How does an antibody hold a surface where charged and oily side chains lie side by side? The target, an HMA domain-containing protein from Thermotoga, offers strands and adjoining helices that mix acids and lysines with small hydrophobic residues and tyrosines. Covering the nonpolar parts is generally favorable, but taking water away from the neighboring charges has a cost.

Target sequence: MRRLNYFMLKGAKTEEDYKRVKEAIEKLDGVFKVDYEMAAEVVGVDYDDEKVSKEQIKSAVDSLGYTLII

Starting antibody Fv: VH: QVQLQQSGPRLVRPSQTLSLTCAISGDSIDKQAYEWSWIRQSPSRGLEWLGRTFYFNRWLNDYAVSVKSRITVNPDTSRNQFTLQLNSVTPEDTALYYCARYPSPLNFSDEDKDHYWGQGTLVTVSS VL: QSALTQPASVSGSPGQSITISCTGTSSNIGAYDDVNWYQQHPDKAPKVLLYEVSKRQSGVSSRFSGSKSGNTASLTISGLQAEDQADYHCSSKASSRQRVFGGGTKLTVL

In silico complex, binder last:
Amino acid sequence: MRRLNYFMLKGAKTEEDYKRVKEAIEKLDGVFKVDYEMAAEVVGVDYDDEKVSKEQIKSAVDSLGYTLII
Amino acid sequence: QVQLQQSGPRLVRPSQTLSLTCAISGDSIDKQAYEWSWIRQSPSRGLEWLGRTFYFNRWLNDYAVSVKSRITVNPDTSRNQFTLQLNSVTPEDTALYYCARYPSPLNFSDEDKDHYWGQGTLVTVSS
Amino acid sequence: QSALTQPASVSGSPGQSITISCTGTSSNIGAYDDVNWYQQHPDKAPKVLLYEVSKRQSGVSSRFSGSKSGNTASLTISGLQAEDQADYHCSSKASSRQRVFGGGTKLTVL
């Protein structure tokens, strides 16, 4: 099933941080689109929840040293 | 149809505040899919983005570095409009001012990413 | 000066294709896929042609196409027509949540 979720992102301060997060999520199989809005401190992810879970998305982000709130 | 209708004074004296209003019809200002911007155009500087306001769980703003100390963009949801206030104007602020709707970066819909611009308001700053 | 560099003028004949360049830096065009192109006829407001580098605004002819490579975005107009004579502007998202514009290009159709 296709989902679009917005996740708060903690620990990211610069645009380079957000770009690292976007790129890490985009590598996951089942992710269609990722983008971010730094002013709101959120990352939007459009994905197939039968191929990738919110927990896998969070794991990819947290392994970079940030915290994605699911 | 989405339309952005501008209004406001066309002559402002130096050191005063420039105030413009952009009224929106055919859409709602508090939709999270969109942001609402002010842009100006002058012969000497061309097009300049001034700032935006948008709603994501709360109202948020970003302003151009060049005017950040003087600018305020305010939404008014009850009237479905947003305003520009630019303080302490000089003749260098003389320009044609536009309001615009831009899609949010988090708007993944391809069917509703159309941009809309207001008709423009020429504001002269002169003593 | 403008944050994005465009040629001051470009010309072409009816039926031909022309390309207008828009060159920025790694902090704007190079960093984001958020380039807009605008057409502006004399005494008119700018009209959005393209957004997100290559996506067309509703009602815009497929004769208008866009691309980017590195720090340079390009607008291509194929099958040039007399009504295409106008000023063309580019804009891009830039770092620190800014948006920047090019200086504009006057297109003449001969």

Every structure and binding outcome here is predicted by computation, and none is measured. The prefixes H: and L: mark the binder's heavy and light chains, while target residues have no prefix. Numbering is sequential along each chain. Each step is compared with the current lead, initially the starting design.

What happens when H:L106K in CDR-H3 is combined with L:K93R in CDR-L3? The modelled interaction gets much weaker. H:L106 lies against Y6, D35, Y36 and E37, its backbone hydrogen-bonded to Y6, while L:K93 only grazes E15. The variant cannot be placed reliably. Burying a charge at H:106 is a plausible cause, but the swaps are not separated.

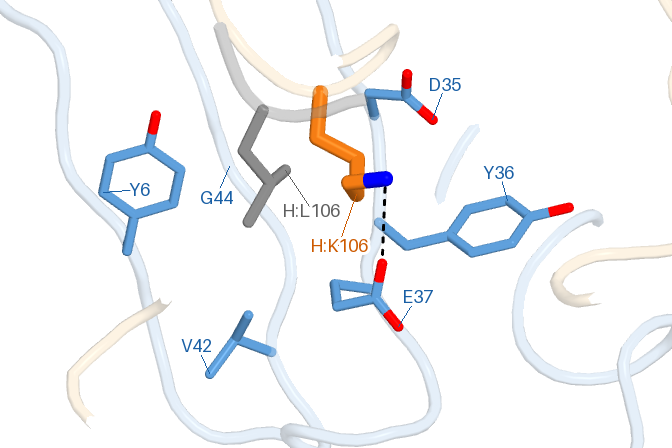
H:L106K near Y6, D35, Y36 and E37, with the old side chain gray, the new one orange and target residues blue. Throughout, dashed lines are the polar contacts of just the one model drawn; the description keeps to bonds found in a majority of the models.

What does H:P105L do, one position earlier in the loop? It greatly weakens the modelled interaction. Proline skims D35, Y36 and E37, and leucine makes similarly light contact. Elsewhere, despite some new hydrogen bonds, E37 loses its salt bridge with H:R52 and its contact with H:F54, suggesting that the damage is indirect.

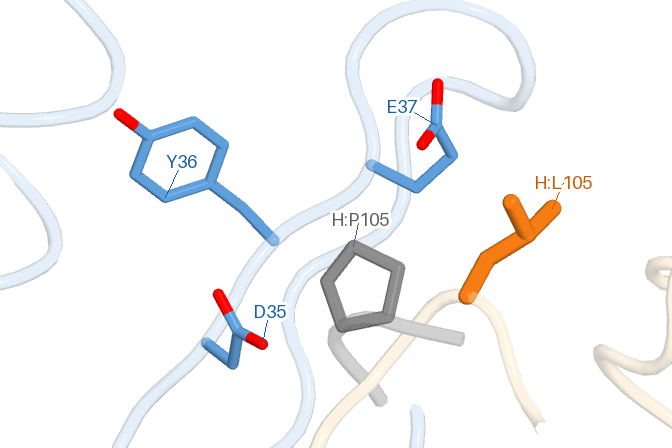
H:P105L beside D35, Y36 and E37.

How does removing a hydroxyl from CDR-L1 with L:Y32F play out? The modelled interaction gets stronger, and this becomes the current lead. The ring still rests on E15 but gives up its hydrogen bond to it, and H:L106 loses touch with D35. These contacts do not explain the gain.

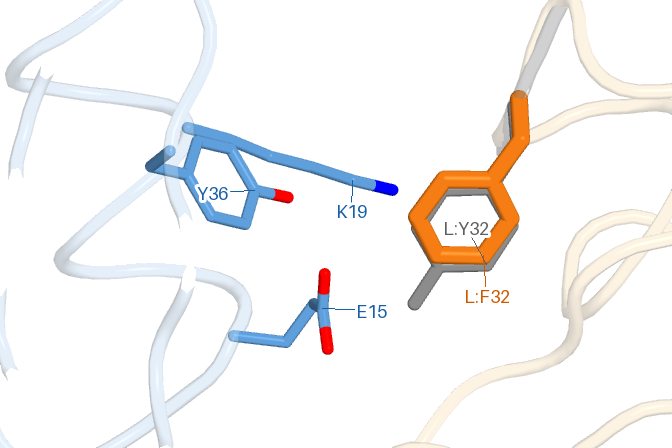
L:Y32F with E15, K19 and Y36.

And adding a hydroxyl to CDR-H3 with H:F108Y? The modelled interaction becomes far weaker. Phenylalanine nestles among L4, K33, V34, D35, G44, V45 and D46. Tyrosine hydrogen-bonds to the backbone of D35 and G44 but loses V34, V45 and D46. The new bonds probably cannot repay the poorer fit and the cost of stripping water from the hydroxyl.

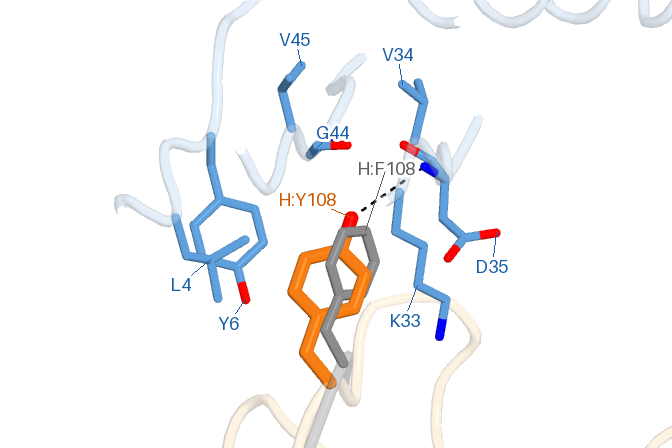
H:F108Y among L4, K33, V34, D35 and G44.

What follows from the single swap H:L106Y? A much weaker modelled interaction. In the current lead, leucine fits against Y6, Y36, E37 and V42, whereas tyrosine yields no dependable arrangement of the complex. Its long, rigid side chain may be too big for the space.

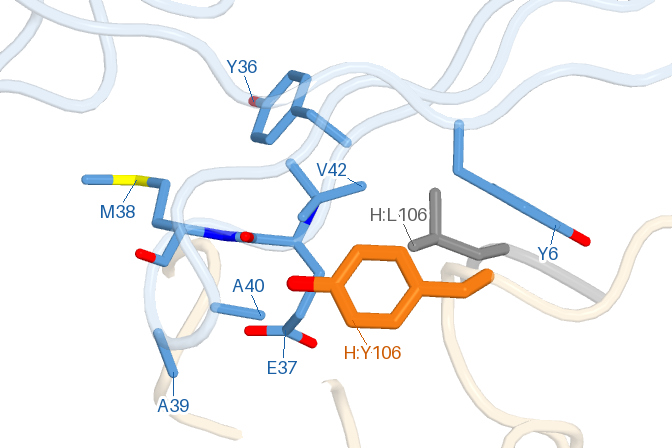
H:L106Y laid onto the earlier design's pose, near Y6, Y36, E37 and V42.

What if H:F54R brings a positive charge into CDR-H2? The modelled interaction weakens sharply. Phenylalanine covers E37 and A39. Arginine instead forms a salt bridge with E37, while the existing bridge from H:R52 disappears. The binder apparently trades one bridge for another and loses the ring's packing in the exchange.

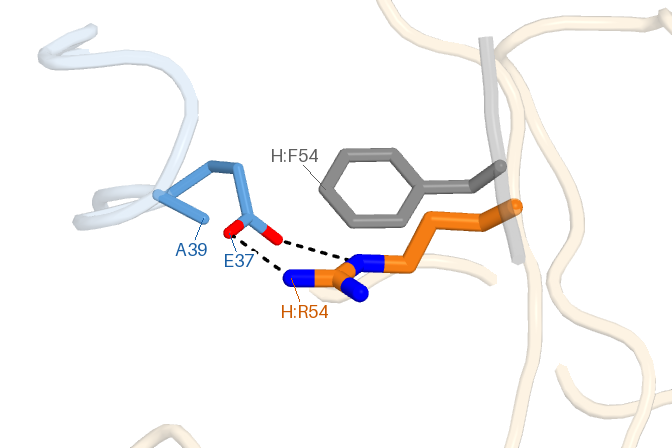
H:F54R next to E37 and A39.

How does H:L60F, also in CDR-H2, compare? The modelled interaction is about unchanged, so leucine stays. Both side chains lean on A39 and A40, and L:R97 loses contact with M38. The larger ring seems to find nothing more to cover.

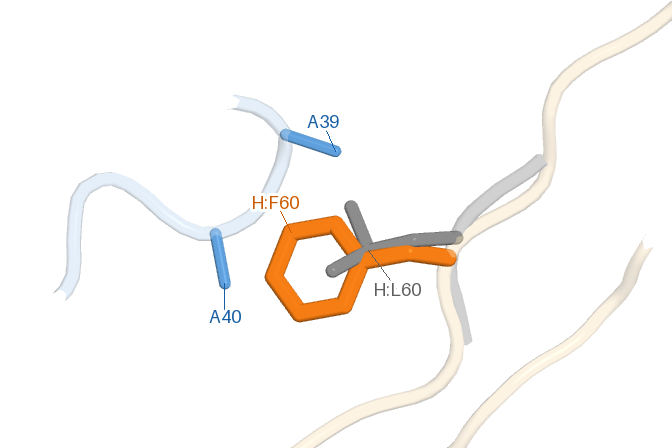
H:L60F beside A39 and A40.

What comes of pairing H:L106E with L:A31V in CDR-L1? The modelled interaction gets far weaker. No trustworthy pose emerges to show what replaces the leucine's packing or the alanine's faint contact with K19. A glutamate near D35 and E37 would likely be repelled, although the valine may contribute too.

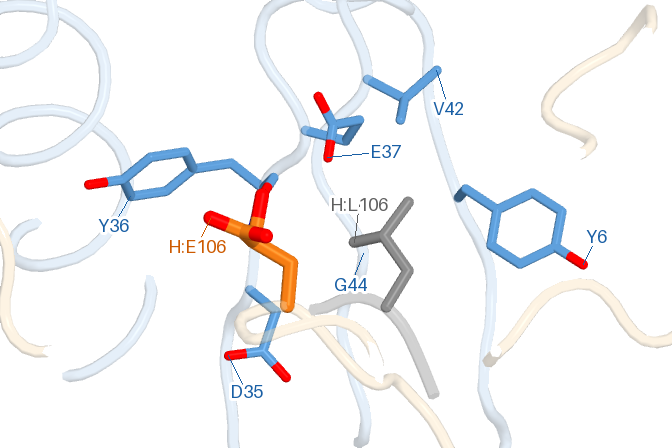
H:L106E near Y6, D35, Y36 and E37.

What is the effect of H:E35T in CDR-H1? It strengthens the modelled interaction and is carried forward. The binder's glutamate sits close to the target's E37, whereas threonine makes no lasting target contact. Relief of charge repulsion is the likely benefit. In addition, L:S96 gains hydrogen bonding to E15, and H:L106 regains D35.

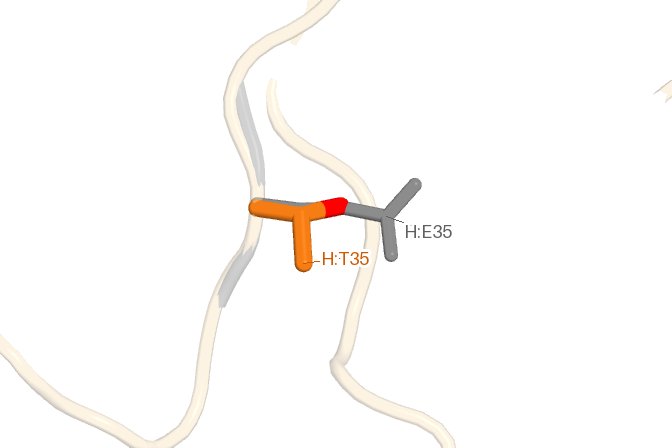
H:E35T, with no target residue close enough to be drawn.

How about H:K113G in CDR-H3? The modelled interaction gets weaker. Lysine lies near the like-charged K33, and glycine has no stable contact, while packing against D35 passes from H:L106 to H:P105. The contacts leave the loss unexplained, though glycine may loosen the loop enough to outweigh any relief from repulsion.

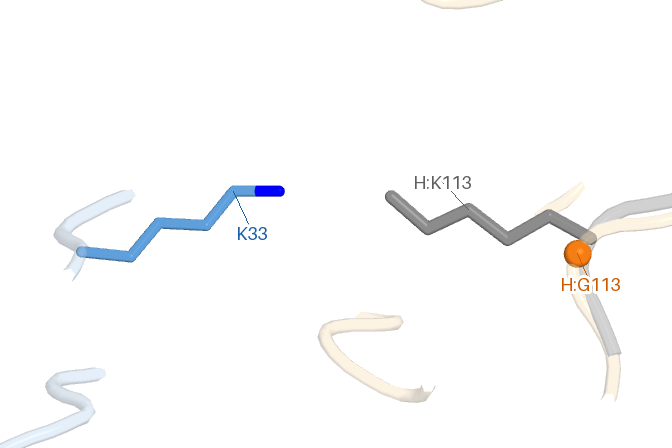
H:K113G near K33.

Where do H:P105Y and L:A31G together take the design? To a stronger modelled interaction, and both join the current lead. Tyrosine keeps proline's contact with E37 and adds a backbone hydrogen bond to it, plausibly through the amide hydrogen that proline lacks. Glycine forms a backbone hydrogen bond to K19, which alanine only brushed. H:S104 also bonds to E37 and L:S95 meets E15, though L:S96 and H:L106 shed some contact. Neither swap can be credited alone.

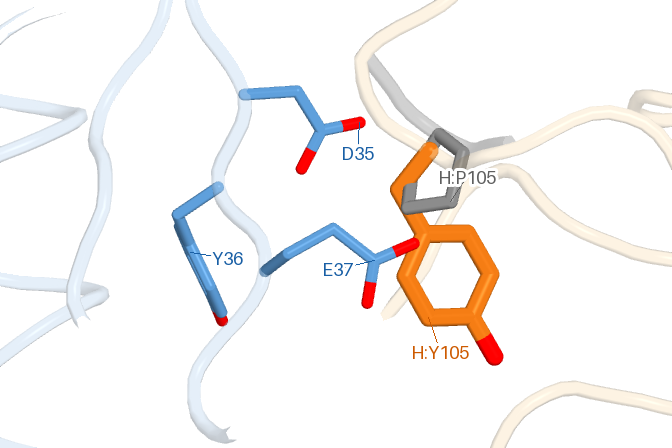
H:P105Y with D35, Y36 and E37.

What results from H:Q32W in CDR-H1 alongside L:G31L? The modelled interaction weakens. Tryptophan reaches Y6, where glutamine had no regular partner, and leucine keeps the backbone bond to K19 while also resting against it. However, L:F32 loses K19 and L:S95 loses E15. The added bulk may displace useful neighbors, with either swap potentially responsible.

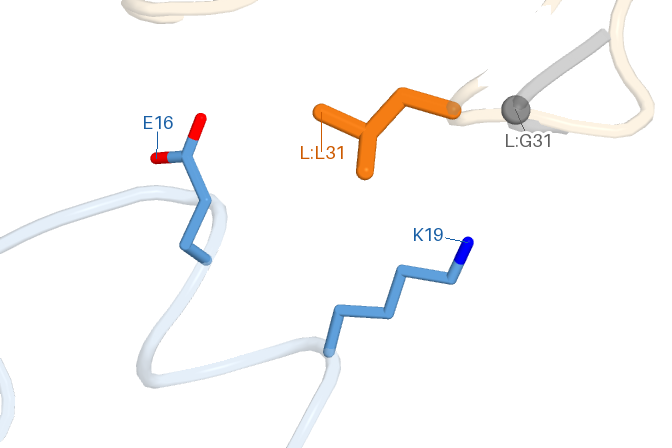
L:G31L beside E16 and K19.

What happens with a pair of lysines, H:L60K and H:Y105K? The modelled interaction is much weaker. The binder shifts, and H:K60 retains A40 but not A39. H:K105 leaves E37 to lie along D35 and Y36, forming a salt bridge with D35. E37 also loses H:F54 and H:S104, so the new bridge appears a poor return for what the swaps jointly disturb.

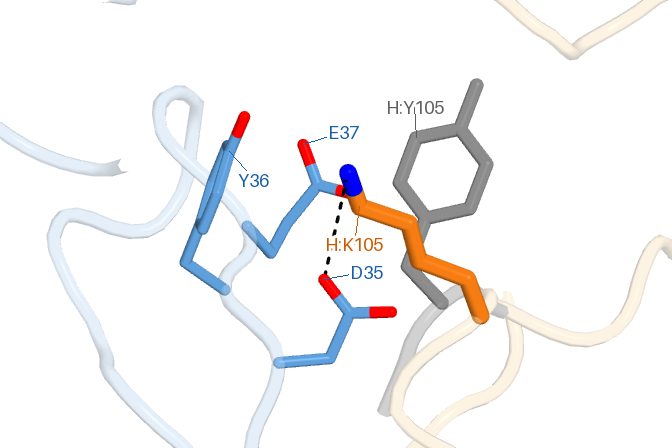
H:Y105K near D35, Y36 and E37.

What does restoring tyrosine with L:F32Y do in this background? The modelled interaction stays roughly level, and phenylalanine is retained. Both rings contact E15 and K19, with tyrosine adding a hydrogen bond to E15. That bond brings no evident advantage in either comparison, and phenylalanine's earlier edge seems to depend on its surroundings.

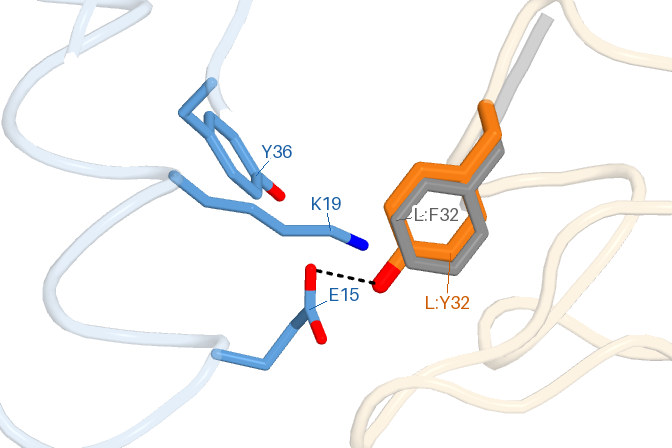
L:F32Y with E15, K19 and Y36.

How does H:L106F fare? The modelled interaction gets far weaker. The ring keeps leucine's packing partners and extends to V43 and G44, but the backbone bond to Y6 goes. So do the bonds from H:S104 and H:Y105 to E37, and the contact of H:F108 with V34. As with tyrosine here, excess bulk is the likely trouble.

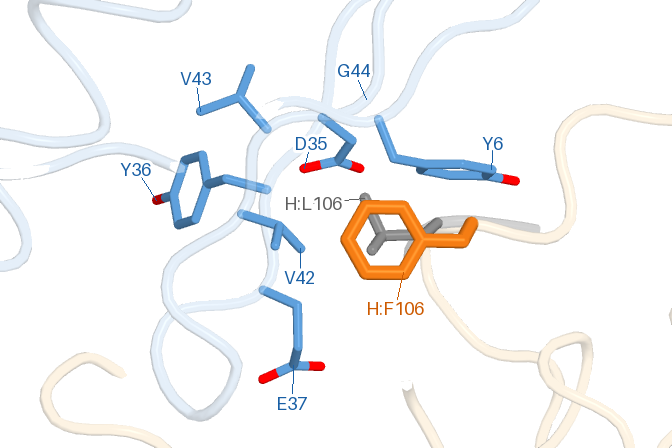
H:L106F among Y6, Y36, E37, V42, V43 and G44.

What about H:F108H together with L:K93Y? They leave the modelled interaction much weaker. The binder moves, with histidine leaving the phenylalanine's patch for Y6. L:Y93 meets M38, whereas lysine grazed E15, D35 and Y36, and E37 loses H:R52 and H:F54. A poor match for polar rings at H:108 would agree with the tyrosine result, though this step does not isolate it.

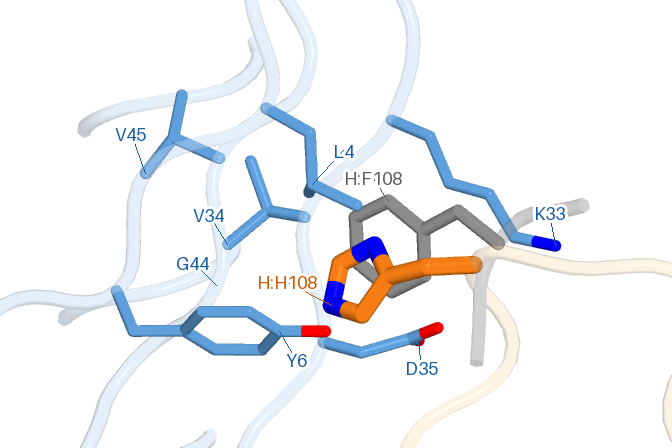
H:F108H near L4, Y6, K33, V34 and D35.

The best design carries H:E35T, H:P105Y, L:A31G and L:Y32F, and its modelled interaction is far stronger than that of the start.

Final sequence: VH: QVQLQQSGPRLVRPSQTLSLTCAISGDSIDKQAYTWSWIRQSPSRGLEWLGRTFYFNRWLNDYAVSVKSRITVNPDTSRNQFTLQLNSVTPEDTALYYCARYPSYLNFSDEDKDHYWGQGTLVTVSS VL: QSALTQPASVSGSPGQSITISCTGTSSNIGGFDDVNWYQQHPDKAPKVLLYEVSKRQSGVSSRFSGSKSGNTASLTISGLQAEDQADYHCSSKASSRQRVFGGGTKLTVL

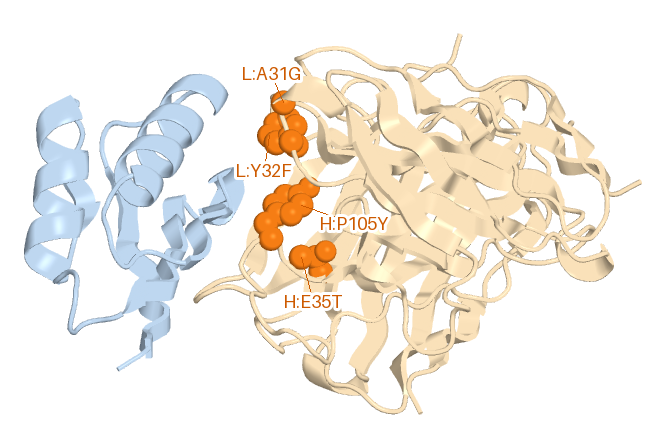
The whole final complex, with the target pale blue, the binder pale orange and side chains that differ from the start as orange spheres.

Against this target, the predictions favor closely fitted nonpolar side chains on the strands: leucine at H:106 against Y6, Y36 and V42, and phenylalanine at H:108 over L4, V34 and G44. Around E37 they favor a salt bridge from H:R52, aromatic cover from H:F54, hydrogen bonds from H:S104 and the H:Y105 backbone, and a neutral residue at H:35. Hydrophobic H:F56 and H:L60 cover the area around A40. On the helix bearing E15 and K19, the preferred design has an aromatic ring at L:32 and glycine at L:31, the latter supported only together with H:Y105.

The predictions argue against charges or rings at H:106, polar rings at H:108, leucine at H:105 and glycine at H:113. They also disfavor new salt bridges that come at the expense of the existing network around E37.